# Designing a minibinder for a response regulator receiver domain

The target is a response regulator receiver domain-containing protein from Pseudomonadota.

Target sequence: MKISVLVVEDDAFIRMDAVEIVQSAGYEVFEAANADEAIVRLEQYPAIAIVLTDVEMPGSMNGIQLAFAIRDRWPPIHVIVVSGRMRPGADELPEYVPFIAKPYQPAQIEAALRAAA

Starting binder: NSDERSKRVFRELKKKLRKYYLPGVNYMQYLKERGGDTKTEEAKAKRKEMIKLHKEIIKAIKEALKEISNPKLRAIAKRFLKIIQDYLKELKSQ

The two are predicted to dock like this:
């Protein structure tokens, strides 16, 4: 069975581009436009093993807050964080959460997914 | 064969989107996050540039669709087209 990845990104174009990269790499992909939708997907689809989330998102939580919530509620899930802003400090993310700067190349996403799988 | 041609055309379209369009989208998000002043001459020039870019990308997607026969790839390209058309409409309304 394919490994399932949740892509969390509020910009529709950036989200669709990320979805296409993940799908082309051979993963099953789910989408969310914000943290609230991401939580719904995680509750709905227990097979989700990897979350690729943007940091800068409007709503109840940003991507860093979402990463902590996932660690607390779904500890086996690997979280990968992307951001167009300055790199977060080491203590601003949960342990073992890699960071990718936007804009990114497909190879960067593919490598992070492979490392998390 | 037509499926392999579809994949090649789609791959080239994606390269154009990533090279020329995605950096502009990311830059606009960066400006919004900094609370950018939309009244400056810099902001006005950037909006005009982005409108032109959106029109060029829309044309490129429509041309690619003439050569993409694979139904799944067609659906993906049409979804990109819709998203970019919506962004263009929003840009023109500012």
């Amino acid at each position: 069975m394919k490994i399932s990845v949740l892509v969390v990104e509020d910009d529709a174009f950036i989200r669709m581009d990320a979805v296409e990269i993940v799908q082309s790499a051979g993963y099953e992909v789910f989408e969310a436009a914000n943290a609230d939708e991401a939580i719904v997907r995680l509750e709905q689809y227990p097979a989700i093993a990897i979350v690729l989330t943007d940091v800068e998102m409007p709503g109840s939580m940003n991507g860093i807050q979402l990463a902590f919530a996932i660690r607390d509620r779904w500890p086996p899930i690997h979280v990968i964080v992307v951001s167009g802003r300055m790199r977060p400090g080491a203590d601003e993310l949960p342990e073992y959460v890699p960071f990718i700067a936007k804009p990114y190349q497909p190879a960067q996403i593919e490598a992070a997914l492979r490392a998390a799988a | 064969n037509s499926d392999e041609r579809s994949k090649r055309v789609f791959r080239e379209l994606k390269k154009k989107l990533r090279k020329y369009y995605l950096p502009g989208v990311n830059y606009m998000q960066y400006l919004k996050e900094r609370g950018g002043d939309t009244k400056t001459e810099e902001a006005k020039a950037k909006r005009k540039e982005m409108i032109k870019l959106h029109k060029e990308i829309i044309k490129a997607i429509k041309e690619a669709l003439k050569e993409i026969s694979n139904p799944k790839l067609r659906a993906i390209a049409k979804r990109f087209l819709k998203i970019i058309q919506d962004y263009l409409k929003e840009l023109k309304s500012q």

Every structure and binding effect described here comes from computation, not from measurement.

## Helix 1 and the contacts around target Phe13

Q: Binder Phe10 rests on target Glu20, while binder Gln29 only grazes target Glu9, Asp11, Ile14 and Lys102. What happens with Phe10 to Val and Gln29 to Met?

A: Computed binding goes down sharply, and the variant has no reliable placement on the target. Valine may be too short to reach Glu20, and methionine is a poorer hydrogen-bonding partner for charged neighbors. Either could be responsible.

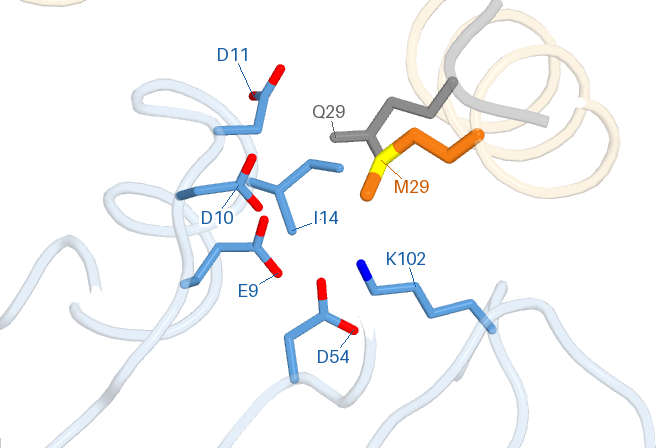
Gln29 to Met near target Glu9, Asp11, Ile14 and Lys102, with the old side chain gray, the new one orange and target residues blue. Only one of the repeated predictions is pictured each time, with dashes for its possible hydrogen bonds; the description keeps to bonds found in a majority of the models.

Q: Binder Arg18 forms salt bridges with target Asp17 and Glu20 and touches Ile21 and Pro106. Binder Leu22 lies against target Phe13 and Ile14. What about Arg18 to Met with Leu22 to Glu?

A: This pair is expected to hurt badly. No convincing complex emerges, plausibly because a positive charge disappears beside two target acids while a negative one arrives on a hydrophobic patch.

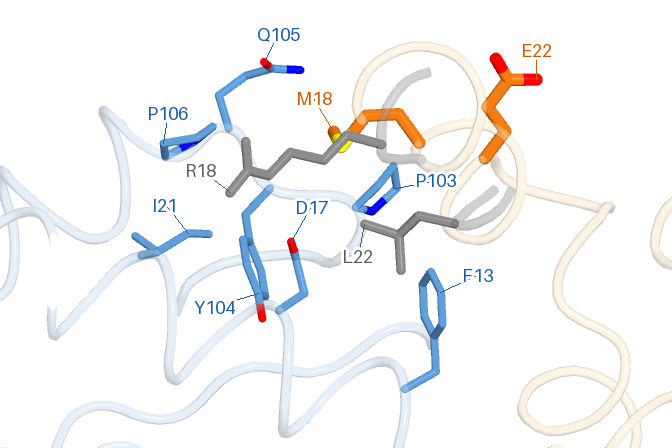
Arg18 to Met and Leu22 to Glu near target Phe13, Asp17, Ile21 and Pro106.

Q: On helix 3, binder Phe80 covers target Phe13, Met16 and Asp17. How does Phe80 to Thr fare alongside Leu22 to Ile, at the contact with target Phe13 and Ile14?

A: Computed binding drops steeply, leaving the binder's position uncertain. Leucine to isoleucine is a modest change, so the likelier cause is trading a broad ring for a small polar side chain.

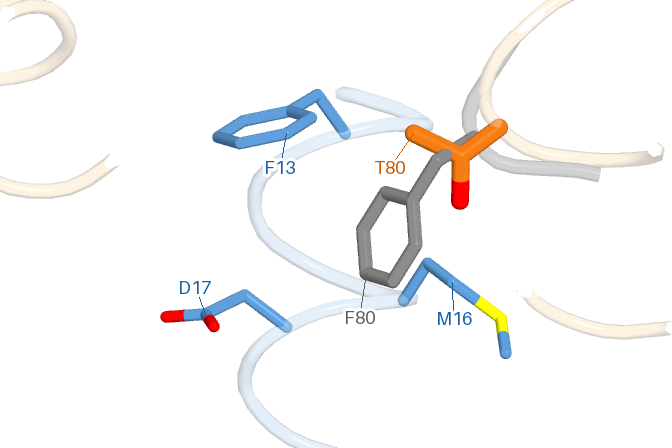
Phe80 to Thr beside target Phe13, Met16 and Asp17, with the variant laid onto the earlier pose.

Q: Binder Leu17 also touches target Phe13. What comes of Leu17 to Ile with Phe80 to Tyr, at the ring over target Phe13, Met16 and Asp17?

A: The variant is expected to hurt. Ile17 still meets Phe13, and Tyr80 keeps Phe13 and Met16 but leaves Asp17. Binder Gln29 gains hydrogen bonds to target Glu9 and Lys102, but binder Phe10 loses target Glu20, and binder Arg79 loses its salt bridge to target Glu31. The added hydroxyl may disturb how helix 3 sits.

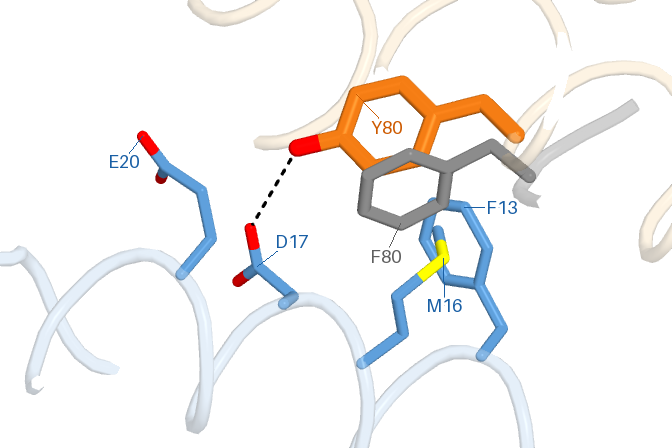
Phe80 to Tyr among target Phe13, Met16, Asp17 and Glu20.

Q: Binder Ile83 nestles against target Ala12, Phe13 and Met16, and binder Leu22 against target Phe13 and Ile14. What follows from Leu22 to Tyr and Ile83 to Ala?

A: Computed binding falls a long way, with no dependable docking arrangement. Tyrosine may crowd one part of the hydrophobic patch while alanine leaves a gap in another.

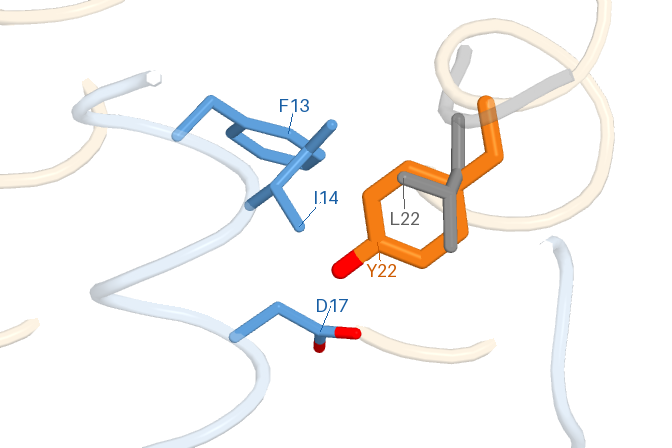
Leu22 to Tyr near target Phe13, Ile14 and Asp17, with the variant overlaid on the earlier pose.

## The edges of the interface

Q: Neither binder Met28 nor Lys78 holds a lasting contact with the target. Do Met28 to Val and Lys78 to Glu matter?

A: They are expected to help, and this variant becomes the running best. Neither new residue engages the target, though binder Arg18 gains a hydrogen bond to the backbone of target Tyr104. Any benefit is probably indirect.

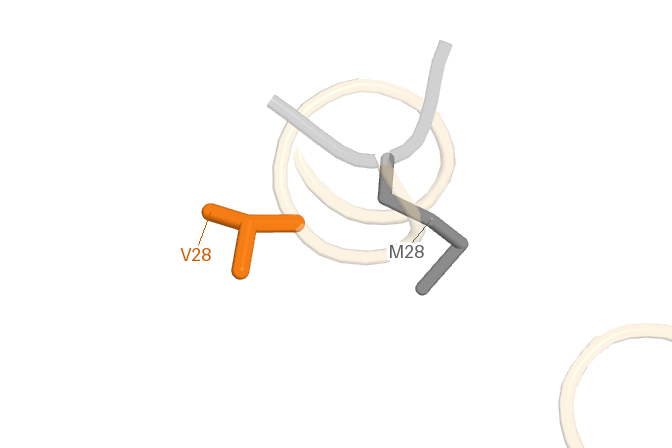
Met28 to Val, with the old binder laid onto the new pose and no target residue close enough to draw.

Q: Binder Phe10 leans on target Glu20, and binder Asn26 has no regular partner on the target. What do Phe10 to Trp and Asn26 to Tyr do?

A: Computed binding goes up, and both mutations join the running best. Trp10 keeps the Glu20 contact, and Tyr26 reaches target Ile14, Lys102 and Pro103. Binder Gln29 gains a hydrogen bond to target Glu9, although binder Lys14 loses its salt bridge to target Asp17 and Arg18's new hydrogen bond disappears. Larger rings may cover more surface, but their contributions cannot be separated.

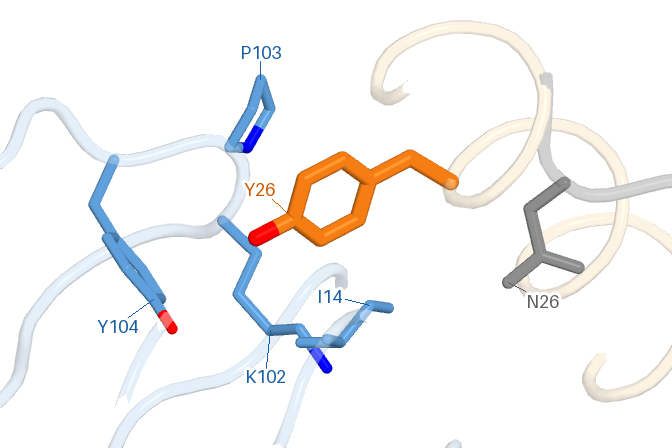
Asn26 to Tyr near target Ile14, Lys102, Pro103 and Tyr104, with the old binder laid onto the new pose.

## Around target Asp11, Ala12 and Phe13

Q: Binder Tyr87 hydrogen-bonds to target Asp11 and to the backbone of Ala12 and Phe13. Both it and binder Leu22 touch target Phe13. How do Leu22 to Asp and Tyr87 to Glu turn out?

A: They are expected to hurt severely, and the binder finds no trustworthy position. Two carboxylates would flank a hydrophobic ring, with Glu87 probably also repelled by target Asp11.

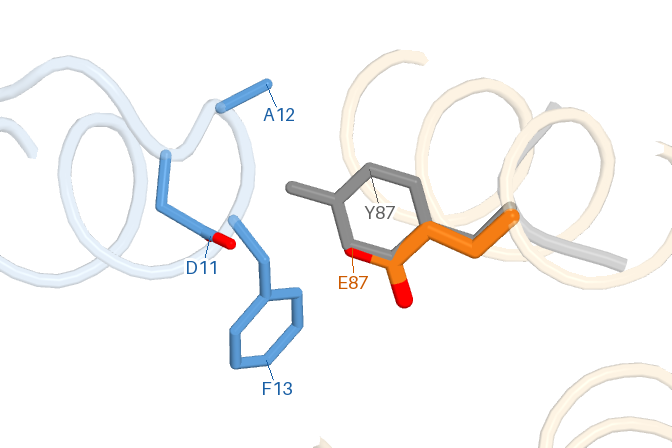
Tyr87 to Glu beside target Asp11, Ala12 and Phe13, with the variant laid onto the earlier pose.

Q: Binder Glu33 sits against the like-charged target Glu56 and makes a backbone hydrogen bond with target Arg85. What if Glu33 to Leu accompanies Tyr87 to His, at the hydrogen bonds to target Asp11, Ala12 and Phe13?

A: Computed binding goes down. Leu33 still touches Glu56 without the repulsion, but the Arg85 bond is gone and His87 keeps no stable contact. Histidine is probably too short to stand in for tyrosine.

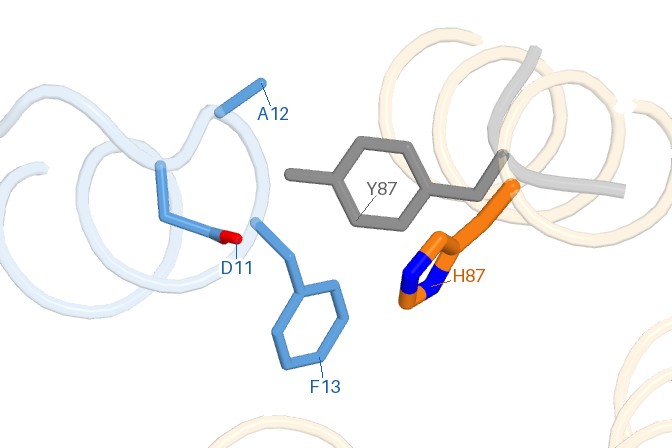
Tyr87 to His near target Asp11, Ala12 and Phe13.

Q: Binder Tyr21 lies on target Phe13, while binder Leu31 has no sustained target contact. What is the effect of Tyr21 to His and Leu31 to Met?

A: The pair is expected to hurt a great deal. His21 still touches Phe13, Met31 stays uninvolved, and binder Phe80 slips off target Asp17. A smaller, more polar ring may cover Phe13 less well, but the contacts do not explain so large a drop.

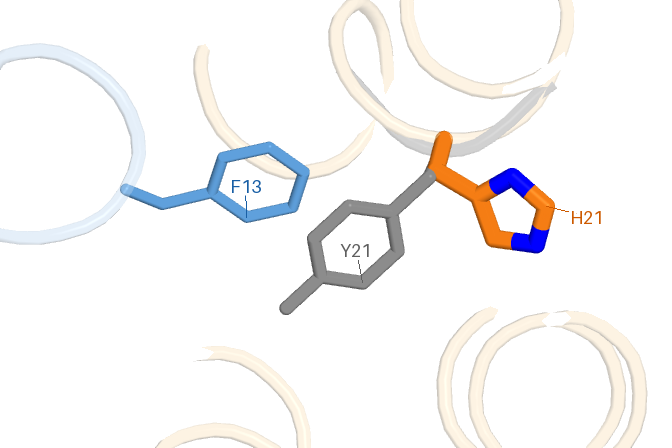
Tyr21 to His beside target Phe13.

Q: Binder Leu22 touches target Phe13, and binder Gly24 makes no consistent contact. What about Leu22 to Val and Gly24 to His?

A: Up goes computed binding, making this the running best. Val22 keeps Phe13, and His24 has no steady partner in this pose, so the contacts leave the gain unexplained. Replacing a flexible glycine might stabilize the helix.

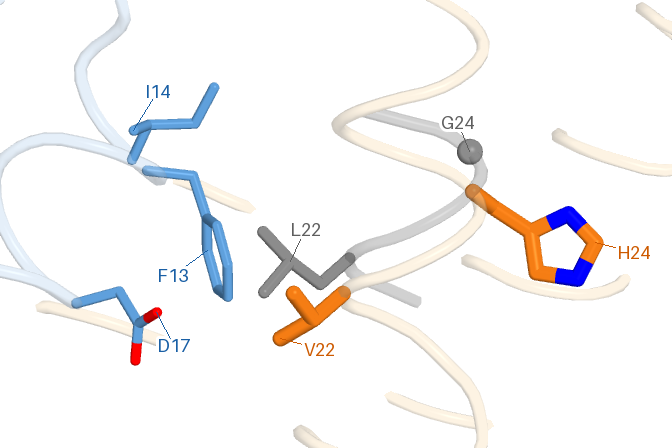
Leu22 to Val and Gly24 to His near target Phe13, Ile14 and Asp17.

## The acidic helix face and the loop at target Pro103

Q: Binder Lys14 forms a salt bridge with target Glu20, and binder Phe80 now spans target Phe13, Met16, Asp17 and Glu20. How does Lys14 to Asp fare with Phe80 to Tyr?

A: Computed binding goes down heavily. Asp14 disengages, Tyr80 retains only Phe13 and Met16, and binder Trp10 loses target Glu20. Reversing a charge opposite an acidic surface is a likely cause, and tyrosine again fails to reproduce Phe80's contacts.

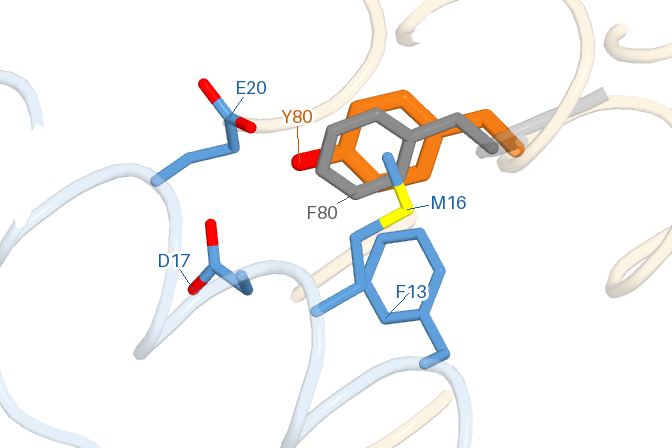
Phe80 to Tyr with target Phe13, Met16, Asp17 and Glu20.

Q: Binder Tyr26 contacts target Ile14, Lys102 and Pro103, and binder Ile84 contacts target Phe13. What happens with Tyr26 to Glu and Ile84 to Asp?

A: Computed binding stays about level, and the running best stands. Glu26 lets go, while Asp84 still touches Phe13. The binder shifts: its Val22 and Val25 leave Phe13, its Tyr21 reaches target Asp17 and Pro103, and its Arg18 hydrogen-bonds to the backbone of target Tyr104. These new contacts may offset the losses.

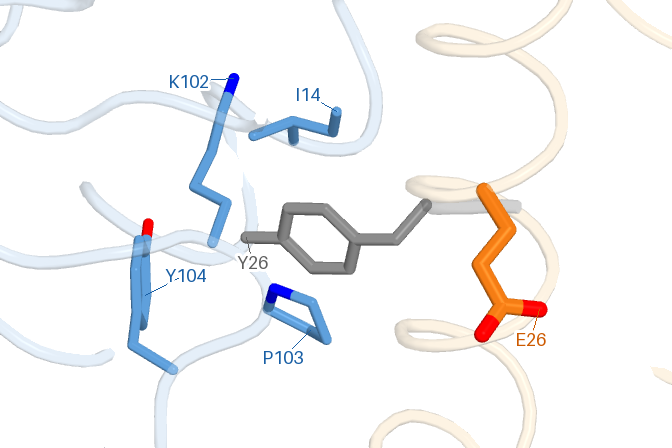
Tyr26 to Glu near target Ile14, Lys102, Pro103 and Tyr104.

Q: Binder Arg18 pairs with target Asp17 and touches Pro106. Binder Arg79 pairs with target Glu31 and rests on Met16, close to the like-charged Arg15. What do Arg18 to Met and Arg79 to Tyr bring?

A: They are expected to hurt substantially. Met18 lies against target Asp17 and Glu20 and Tyr79 against target Ala12, but both salt bridges vanish, as does binder Trp10's contact with Glu20. Neutral packing seems a poor substitute for charge pairing here.

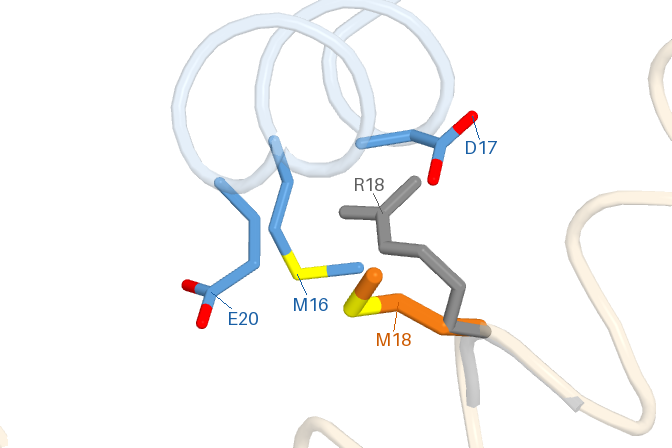
Arg18 to Met near target Met16, Asp17 and Glu20, with the old binder laid onto the new pose.

Q: Binder Ile76 touches target Met16, and binder Tyr26 touches target Ile14, Lys102 and Pro103. What results from Tyr26 to Ile and Ile76 to Ser?

A: Computed binding goes down. Ile26 keeps Ile14 and Pro103, but Ser76 loses Met16. Binder Trp10, Arg18 and Val25 also leave target Glu20, Pro106 and Phe13, respectively, despite new packing elsewhere. Losing hydrophobic cover at position 76 may contribute.

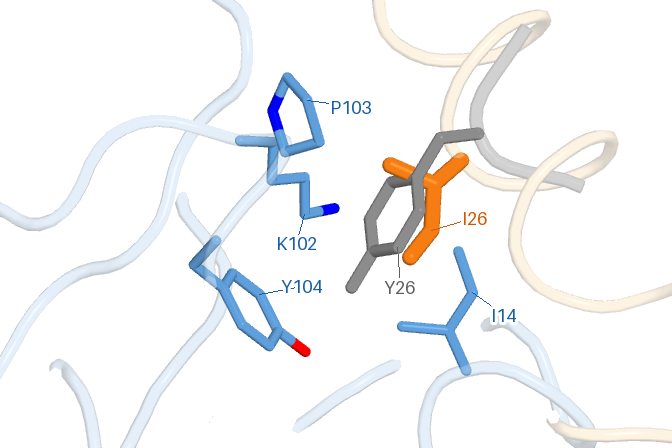
Tyr26 to Ile beside target Ile14, Lys102, Pro103 and Tyr104.

Q: Binder Arg34 sits near the like-charged target Arg85, while binder Phe80 covers target Phe13, Met16, Asp17 and Glu20. How do Arg34 to Lys and Phe80 to Leu perform?

A: This variant is expected to hurt greatly. Lys34 is clear of the target, Leu80 reaches only Phe13 and Met16, and binder Ile84 loses Phe13. Hydrophobicity alone seems insufficient at position 80, where the flat ring probably matters.

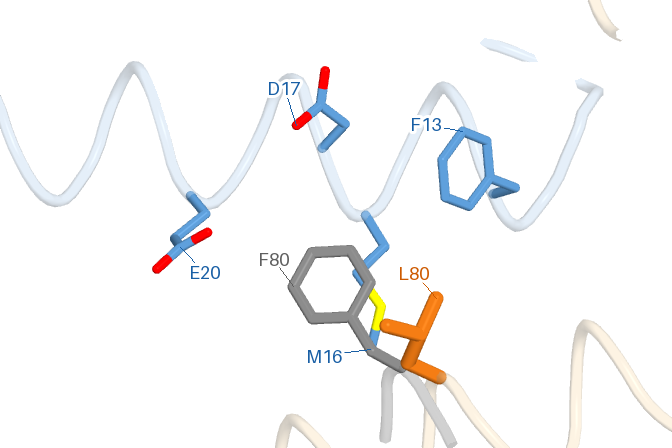
Phe80 to Leu among target Phe13, Met16, Asp17 and Glu20.

Q: Binder Thr38 lies in a loop with no persistent target contact, and binder Tyr26 meets target Ile14, Lys102 and Pro103. What about Tyr26 to Gln with Thr38 to Val?

A: Computed binding goes up, and the variant becomes the running best. Neither new residue holds onto the target, but the binder repositions. Its Tyr20 meets target Phe13 as its Val22 and Val25 leave, and its Tyr21 touches target Pro103 and hydrogen-bonds to the backbone of Tyr104. Glu26 came with a similar shift, so removing the ring may let helix 1 settle differently.

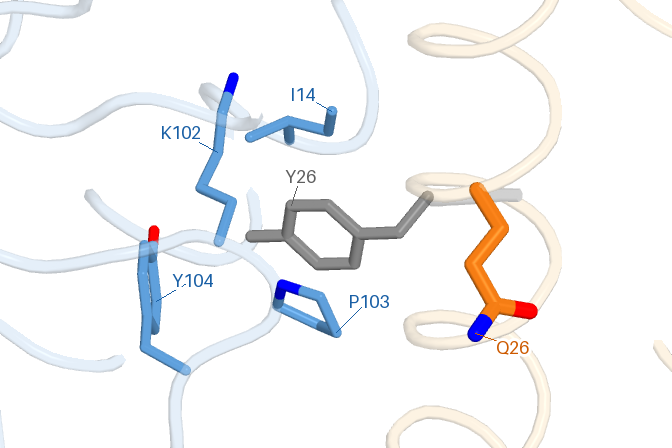
Tyr26 to Gln near target Ile14, Lys102, Pro103 and Tyr104.

## Helix 3 beside target Ala12

Q: Binder Ile83 contacts target Ala12, Phe13 and Met16, and binder Tyr87 hydrogen-bonds to target Asp11 and the backbone of Ala12. What do Ile83 to Met and Tyr87 to Leu do?

A: They are expected to hurt. Met83 keeps Ala12 and Met16 but loses Phe13. Leu87 touches Phe13 but lacks a hydroxyl, and the lost hydrogen bonds probably account for some of the decline.

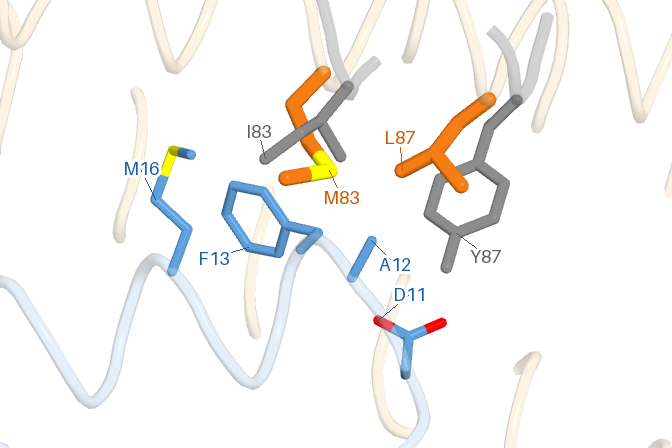
Ile83 to Met and Tyr87 to Leu near target Asp11, Ala12, Phe13 and Met16.

## What this target wants from a binder

The best design overall carries Phe10 to Trp, Leu22 to Val, Gly24 to His, Asn26 to Gln, Met28 to Val, Thr38 to Val and Lys78 to Glu. Its computed binding is far above that of the starting binder, and its interface is predicted with confidence.

Final binder: NSDERSKRVWRELKKKLRKYYVPHVQYVQYLKERGGDVKTEEAKAKRKEMIKLHKEIIKAIKEALKEISNPKLRAIAERFLKIIQDYLKELKSQ

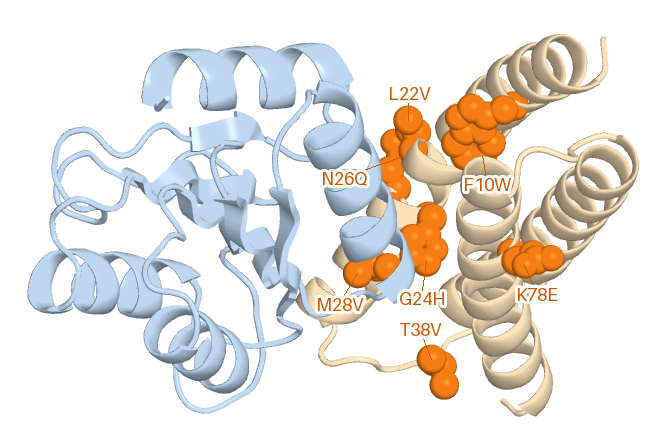
The final complex, with the target pale blue, the binder pale orange and side chains that differ from the start as orange spheres.

Because mutations came in pairs, preferences at single positions remain inferences.

The predictions favor aromatic and hydrophobic cover around target Phe13 and Met16, supplied by binder Tyr20, Tyr21, Phe80 and Ile83. Every variant replacing Phe80 fares worse, even with tyrosine. They also favor tyrosine at binder position 87, where it hydrogen-bonds to target Asp11 and Ala12.

Around that center, they favor positive side chains opposite target acids: binder Lys14 with Glu20, Arg18 with Asp17, and Arg79 with Glu31. Binder Lys32 also pairs with target Asp10 and Asp54, though it is never varied.

Along helix 1, the favored design has a large ring at position 10 against target Glu20, and compact valines at 22 and 25 against target Pro103. Binder His24 ends up hydrogen-bonded to target Asp11, while position 26 needs no direct contact.

The predictions argue against removing the positive charges at binder positions 14, 18 and 79, shrinking the side chains at 21, 76, 80 or 83, and placing acids at 22 or 87.